# Side-chain choices in a minibinder against a PRTase-CE domain

A lone tryptophan sits among leucines, isoleucines and lysines in the largely helical site on this target, a PRTase-CE domain-containing protein from Pseudomonadota. The binder is a 79-residue helical miniprotein.

Target sequence: MRTVQLWPKSGVFSPEEWLSNFCEKDLCFAVRLLEGFTFYSTELVESMFKSSFLNLSQQTIKNKDNLKIAIRSWGYFIDNIIVVRVTGERPNDTDSGYAFSRMARNILNIPQERILSPESALDYIARGNTCDVVFVDDFVGSGQQFVTLWDRVYKILGNETSFFNISCLRTDINFYYCPVICTEYGMNTIYSKCRNIKISTAHIFGEQQSLLSANSSIWRDDMRTSGPEFLERVSIAAGIPDKDGDFGCWRGFHKLGLALAFEHGYPDATVPLFYHSSKAWKPLIKGGAL

Starting binder: GSRAEDRRFEQRFAFQAQQPGRFFDSLFGGRPMTRENAEVLEEELARKYRAFRAQASPRSRRTLRRLYRAQARALRAEL

This is the structural model for those sequences.
């Protein structure tokens, strides 16, 4: 299988240096890991974001038999949503929060005043504005960041509220979540704890995308057992511990075992063998954590 | 600055101009493009163009027209 973005010429991605970590007997496994690794350039993320957002039309348009009515309905939806950044609450916000705000404004033509932090979104609703809510994000791993956002309580106009509370009280408001990439694990967590959310995503990572799954599409058939054993052995030898799925575990956070990174960072679900750095180990990915 | 702002504005229109066709493909994929539907998409494209043209700086006017014409041709080619 071939991908057009496998080996970009970015200074963040260093496949030759990373391959130099491995002895000759292990190179066939290391090359397979590299072939299964997915690097998401900024341009690819923007394209996938467009797709995840446009796919909302499948969920929001009721009459799909008349194009003119469908276009009008979609236009009404776009004119009446607010866009909410999942990571935009921190003081002195990071580049990722600004990147998604720019995408919403520049790509979707959403006015700046309708691209809001979680707190500002709750304030907007509390002031009596009619809207639907679209959350935007790059990656959903465990889903816990979104669950935390959904449950977080703010004091708005003298009242304590949250997206959880609003979703229970305002049946007229629809809530959508458009991460660029979403794991099946994270999707299930969000659906179990955020009952009124509808997820639209460009790519779902399931068992086939995990280095640890018996159903992994990354390992060749002749590597089904030896591939995961190789991954464990070299990770331990490189100083990457087993933490039973805690942060920094050789299996990745929550044992998700993923092989991906974005141009601007890597998710904690990515196995550390790709980003680990020491005097004795050269990383594949030189960026920071998301 | 104002040149960078013009480029961002033009990029917004470029994406918006593609949306009528992509919307059709997403919701009506597998159905033949009829003349009636093509006219609906051309009208929507023209509406988006007029809205952007009204806000465009003089430097962006030619670029917007070029982008508009390219998408109008692409829609007609579907017939």
């Amino acid at each position: 299988m071939r991908t057009v973005q496998l080996w970009p010429k970015s200074g963040v991605f260093s496949p030759e240096e990373w391959l130099s970590n491995f002895c000759e007997k292990d190179l066939c496994f290391a090359v397979r890991l590299l072939e299964g690794f997915t690097f998401y350039s900024t341009e690819l993320v923007e394209s996938m974001f467009k797709s995840s957002f446009l796919n909302l039309s499948q969920q929001t348009i009721k009459n799909k038999d008349n194009l003119k009515i469908a276009i009008r309905s979609w236009g009404y939806f776009i004119d009446n949503i607010i866009v909410v950044r999942v990571t935009g609450e921190r003081p002195n916000d990071t580049d990722s929060g600004y990147a998604f705000s720019r995408m919403a404004r520049n790509i979707l033509n959403i006015p700046q005043e309708r691209i809001l932090s979680p707190e500002s979104a709750l304030d907007y609703i509390a002031r009596g504005n009619t809207c639907d809510v679209v959350f935007v994000d790059d990656f959903v791993g465990s889903g816990q960041q979104f669950v935390t956002l959904w449950d977080r309580v703010y004091k708005i106009l003298g009242n304590e509220t949250s997206f959880f509370n609003i979703s229970c009280l305002r049946t007229d408001i629809n809530f959508y979540y458009c991460p660029v990439i979403c794991t099946e694990y994270g999707m299930n967590t969000i659906y179990s704890k955020c009952r009124n959310i509808k997820i639209s995503t460009a790519h779902i990572f399931g068992e086939q995308q995990s280095l640890l799954s018996a159903n992994s599409s990354i390992w060749r058939d002749d590597m089904r057992t030896s591939g995961p054993e190789f991954l464990e052995r070299v990770s331990i030898a490189a100083g990457i511990p087993d933490k039973d799925g805690d942060f920094g575990c050789w299996r990745g956070f929550h044992k998700l075992g993923l092989a991906l990174a974005f141009e601007h960072g890597y998710p904690d679900a990515t196995v550390p063998l790709f980003y680990h750095s020491s005097k004795a180990w050269k990383p594949l990915i030189k960026g920071g954590a998301l | 600055g104002s040149r960078a702002e013009d480029r961002r504005f033009e990029q917004r229109f470029a994406f918006q101009a593609q949306q009528p066709g992509r919307f059709f493909d997403s919701l009506f994929g597998g159905r033949p493009m009829t003349r009636e539907n093509a006219e609906v998409l051309e009208e929507e494209l023209a509406r988006k163009y007029r809205a952007f043209r009204a806000q465009a700086s003089p430097r962006s006017r030619r670029t917007l027209r070029r982008l508009y014409r390219a998408q109008a041709r692409a829609l007609r080619a579907e017939l």

Every structure and outcome here is computed, not measured by experiment. Each mutant is built on, and compared with, the best binder so far, the incumbent. Mutations are always in the binder.

## 1. p.Phe28Leu

Phe28, in helix 1, rests against target Lys64, Asp65 and Leu67. Predicted affinity with p.Phe28Leu is compromised. The mutant cannot be placed reliably, suggesting that this spot needs a broad aromatic face.

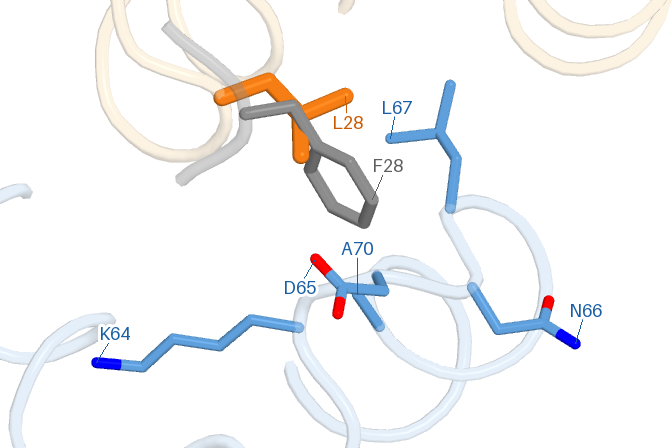
p.Phe28Leu, with the old side chain gray, the new one orange, and target Lys64, Asp65 and Leu67 blue. Dashes in these pictures mark polar contacts in a single prediction; the text goes by what most predictions agree on, which may be fewer bonds.

## 2. p.Phe15His

Phe15, in helix 1, contacts target Lys50, Ile107 and Leu108. With p.Phe15His, the modelled interaction is greatly strengthened, and this becomes the incumbent.

His15 stays against Ile107 and hydrogen-bonds to Lys50, so a polar ring probably suits this partly charged patch. Binder Arg22 also reaches Lys50 despite their like charges, while binder Ser26 loses a hydrogen bond to target Gln58.

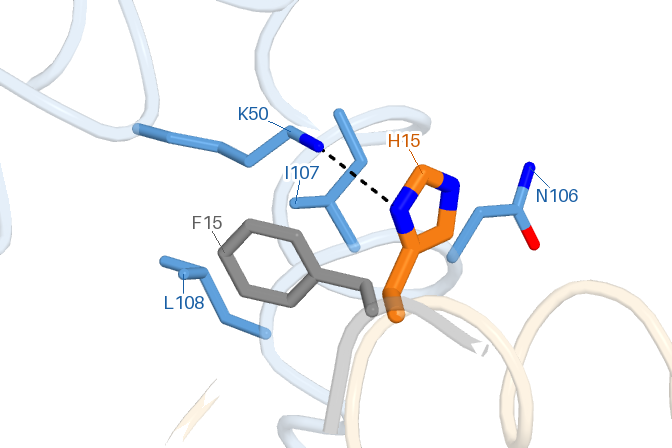
p.Phe15His beside target Lys50, Ile107 and Leu108.

## 3. p.Phe23Ile

Phe23, in helix 1, meets target Leu67, Ala70, Ile71 and Trp74. The mutant is predicted to roughly match the incumbent, which stays.

Ile23 keeps Ile71 and Trp74, perhaps the essential contacts. Binder Arg22 gains contact with target Leu54, and binder Ser26 a hydrogen bond to target Ser57, which may compensate for the rest.

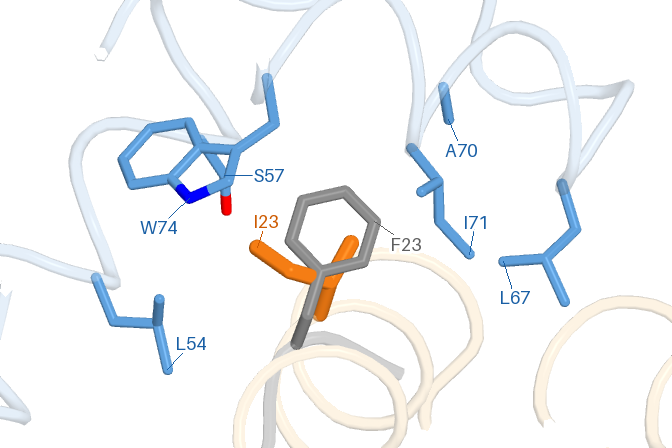
p.Phe23Ile with target Leu67, Ala70, Ile71 and Trp74.

## 4. p.Asn37Tyr

Asn37, in helix 2, lies against target Leu67. Computed affinity decreases sharply with tyrosine. No dependable binding mode emerges, possibly because the ring is too bulky here.

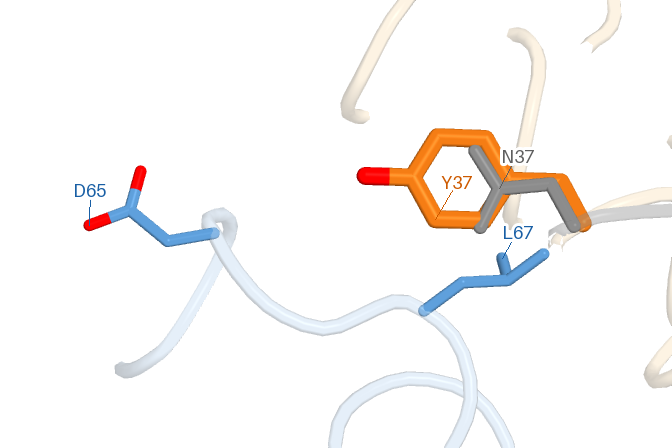
p.Asn37Tyr overlaid on the earlier pose, near target Asp65 and Leu67.

## 5. p.Arg31Asn and p.Leu41Met

Loop residue Arg31 grazes target Lys64 and Asp65, while Leu41 in helix 2 contacts target Leu67. In the model, this mutant binds far less favorably and its placement is uncertain. Flexible methionine may fit Leu67 poorly, but neither mutation is tested alone.

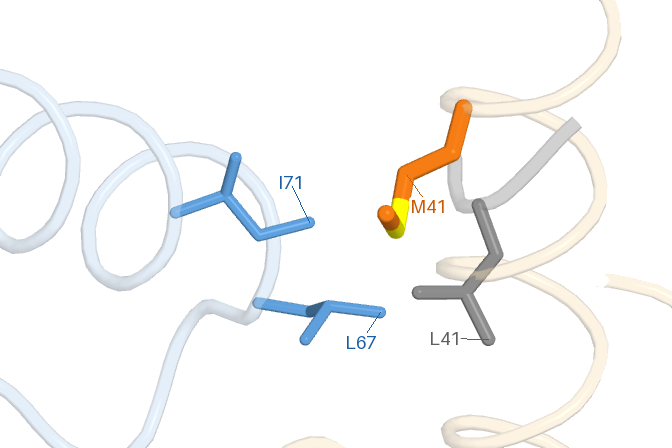
p.Leu41Met overlaid on the earlier pose, near target Leu67 and Ile71.

## 6. p.Gln18Glu and p.Asn37Asp

Gln18, in helix 1, only brushes target Lys50, and Asn37 touches target Leu67. Predicted affinity is improved, and both mutations are carried forward.

Glu18 forms a salt bridge with Lys50, while Asp37 stays against Leu67. Charge pairing is a plausible cause, though the credit cannot be divided. Binder Ser26 also gains hydrogen bonds to target Asn55 and the Leu54 backbone, binder Phe23 trades target Leu67 for Ser57, and binder Leu27 loses its packing against target Gln58.

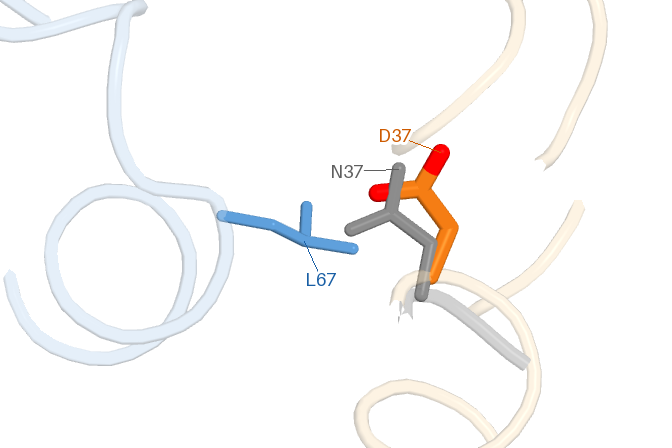
p.Asn37Asp beside target Leu67.

## 7. p.Asp37Tyr

Asp37 now sits against target Leu67. With tyrosine, the computed interaction is greatly weakened, leaving no trustworthy pose. Tyrosine fares badly whether it replaces a neutral or an acidic residue, which points to size.

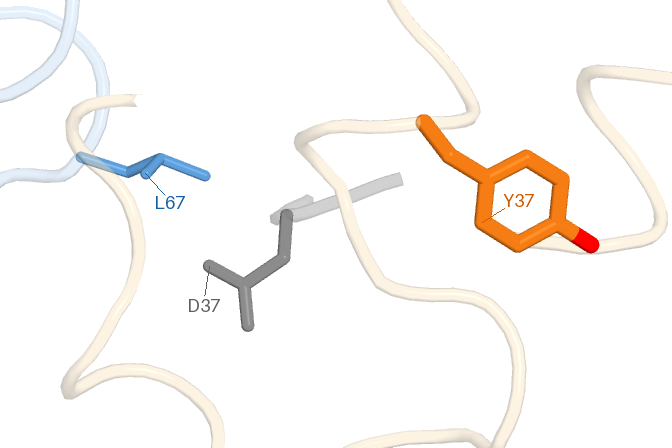
p.Asp37Tyr overlaid on the earlier pose, beside target Leu67.

## 8. p.Gln16Arg

Gln16, in helix 1, hydrogen-bonds to the backbone of target Ile107 and touches target Asn109. The incumbent is predicted to remain much the better binder.

Arg16 keeps Asn109 but loses the hydrogen bond. The binder shifts, and its Arg12 leaves target Arg105 and Asn106. Glutamine's shorter reach probably suits that backbone bond, holding this end in place.

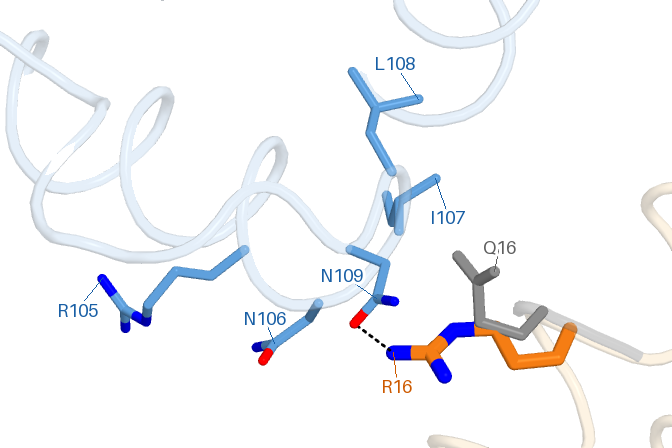
p.Gln16Arg with target Arg105, Asn106, Ile107 and Asn109.

## 9. p.Asp37Glu and p.Phe52Asn

In helix 2, Asp37 contacts target Leu67 and Phe52 skims target Asn109. Expected affinity drops steeply, and the complex has no reliable arrangement. Glutamate may be too long, or losing Phe52 may loosen the binder's fold.

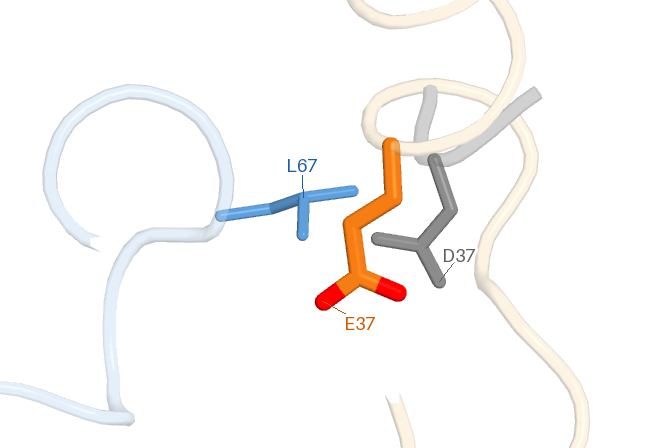
p.Asp37Glu overlaid on the earlier pose, beside target Leu67.

## 10. p.His15Asp and p.Glu78Arg

His15 hydrogen-bonds to target Lys50 and touches target Ile107, whereas Glu78 in helix 3 makes no lasting target contact. The modelled mutant binds less favorably.

Asp15 keeps Ile107 and forms a salt bridge with Lys50, so the contacts do not explain the loss. Stripping water from a carboxylate may be costly, or the distant mutation may matter.

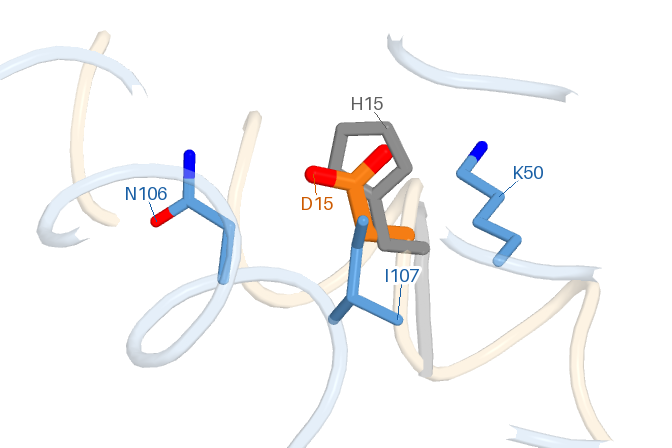
p.His15Asp with target Lys50, Asn106 and Ile107.

## 11. p.Phe24His

Phe24, in helix 1, leans on target Leu67. Predicted affinity with histidine is compromised. His24 hardly reaches Leu67, and its smaller, polar ring probably covers that leucine less well.

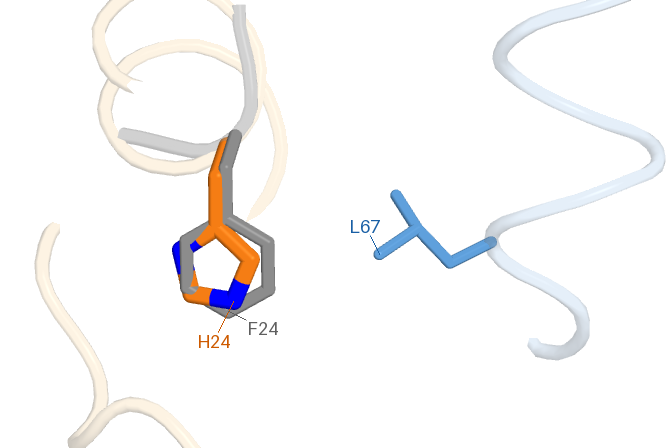
p.Phe24His beside target Leu67.

## 12. p.Phe23Ala and p.Leu41Gly

Phe23 contacts target Ser57, Ala70, Ile71 and Trp74, and Leu41 meets target Leu67. The computed interaction is severely weakened, with no credible placement. Both mutations remove hydrophobic surface, and glycine may also destabilize helix 2, so either could be responsible.

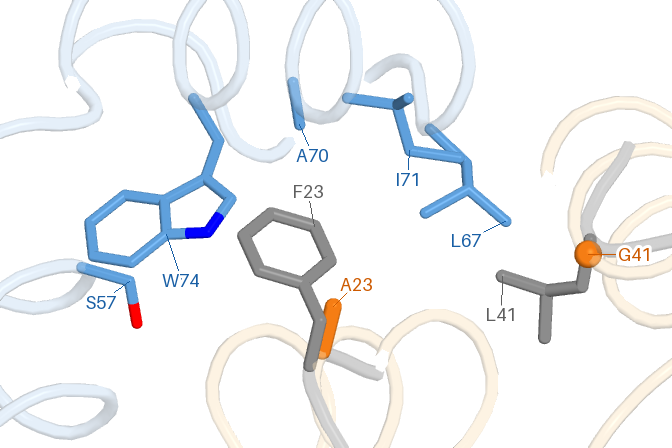
p.Phe23Ala and p.Leu41Gly overlaid on the earlier pose, with target Leu67, Ile71 and Trp74.

## 13. p.Phe28Tyr

Phe28 now lies against target Lys64 and Leu67. With tyrosine, the mutant is predicted to outperform the incumbent, and it takes over.

Tyr28 keeps those contacts and adds a hydrogen bond to the Lys64 backbone. Unlike leucine, it seems to preserve the aromatic packing while supplying a polar anchor.

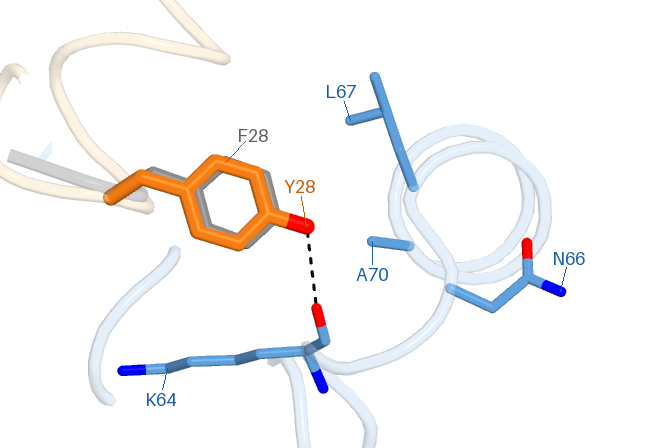
p.Phe28Tyr with target Lys64, Asn66 and Leu67.

## 14. p.Ser26Ala

Ser26, in helix 1, touches target Leu54 and hydrogen-bonds to its backbone and to target Asn55. Computed affinity is about maintained with alanine, and the incumbent stays.

Ala26 loses those bonds but retains the Leu54 contact and its own backbone bond to target Gln58. The hydroxyl's bonds may only repay the cost of leaving water.

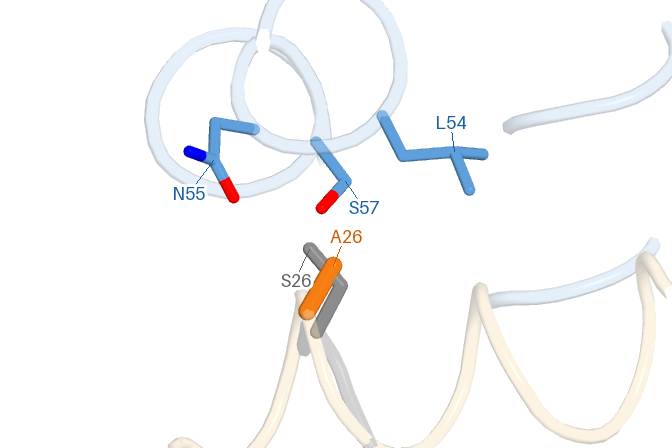
p.Ser26Ala with target Leu54, Asn55 and Ser57.

## 15. p.Gln16Arg and p.Leu27Trp

Gln16 engages target Ile107 and Asn109. Leu27, further along helix 1, contacts target Ser57, Ile61 and Lys64, with a backbone bond to Gln58. In the model, the mutant binds far less favorably and finds no convincing pose. Tryptophan may crowd the site, but p.Gln16Arg is already very costly alone.

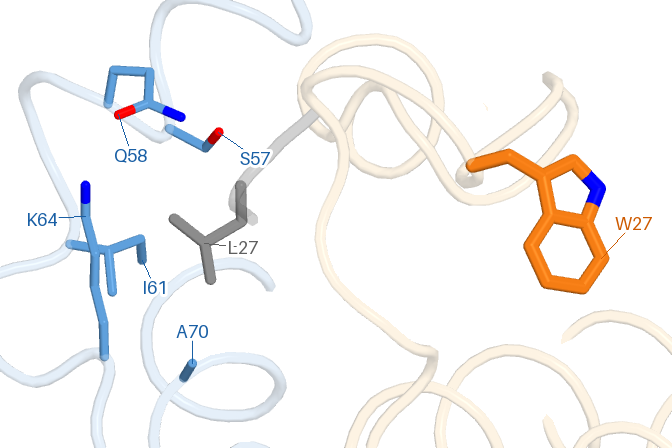
p.Leu27Trp overlaid on the earlier pose, with target Ser57, Gln58, Ile61 and Lys64.

## 16. p.Asp37Ser

Asp37 rests on target Leu67. Predicted affinity with serine is reduced. Ser37 makes only glancing contact with Leu67, so it may be too short, although the lost charge could also count.

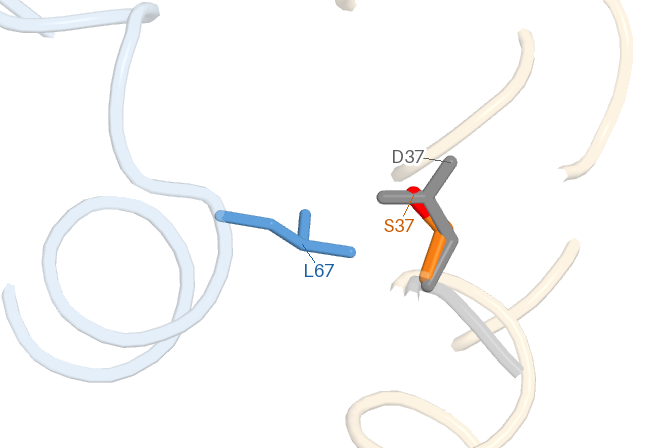
p.Asp37Ser beside target Leu67.

## 17. p.Phe23Tyr

Phe23 sits among target Ser57, Ala70, Ile71 and Trp74. With tyrosine, the modelled interaction is greatly weakened.

Tyr23 keeps these neighbors and even hydrogen-bonds to the Ala70 backbone. However, binder Ser26 loses its bond to target Asn55, and binder Leu27 leaves Ser57. The hydroxyl may be costly to bury and may displace nearby residues, though the contacts hardly account for so large a loss.

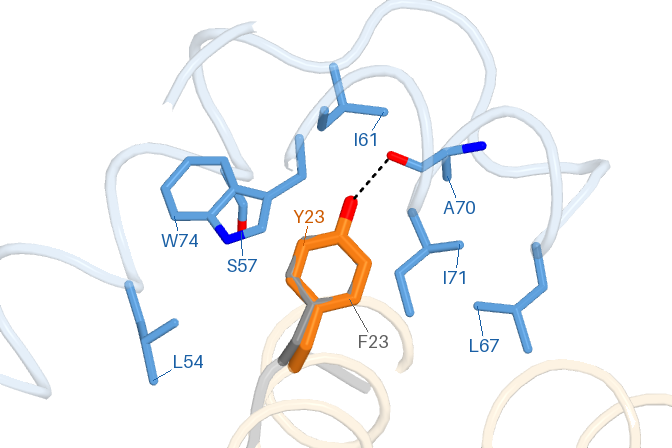
p.Phe23Tyr with target Ser57, Ala70, Ile71 and Trp74.

## What this target wants

Best design overall: GSRAEDRRFEQRFAHQAEQPGRFFDSLYGGRPMTREDAEVLEEELARKYRAFRAQASPRSRRTLRRLYRAQARALRAEL

It carries p.Phe15His, p.Gln18Glu, p.Phe28Tyr and p.Asn37Asp, and is predicted to bind far better than the start, with a confidently modelled interface.

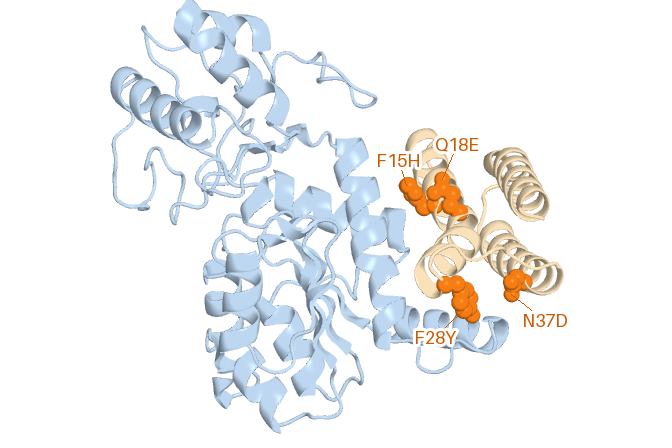
The final complex, with the target pale blue, the binder pale orange, and side chains that differ from the start as orange spheres.

The predictions favor a hydrophobic center. Binder position 23 takes phenylalanine or isoleucine against target Ile71 and Trp74, while binder Phe24 and an aromatic residue at 28, preferably tyrosine, cover target Leu67. Binder Leu27 and Leu41 look worth keeping, though each is changed only alongside another mutation. Position 37 appears to need a side chain about the size of aspartate or asparagine.

Around that center, the models favor well-matched polar groups: binder His15 and probably Glu18 facing target Lys50, and binder Gln16 bonded to the backbone of target Ile107. Position 26 accepts serine or alanine.

They argue against tyrosine at binder positions 23 or 37, arginine at 16, histidine at 24, leucine at 28 and serine at 37. An extra hydrogen bond or salt bridge is no guarantee of better predicted binding, so check what happens to the packing around it.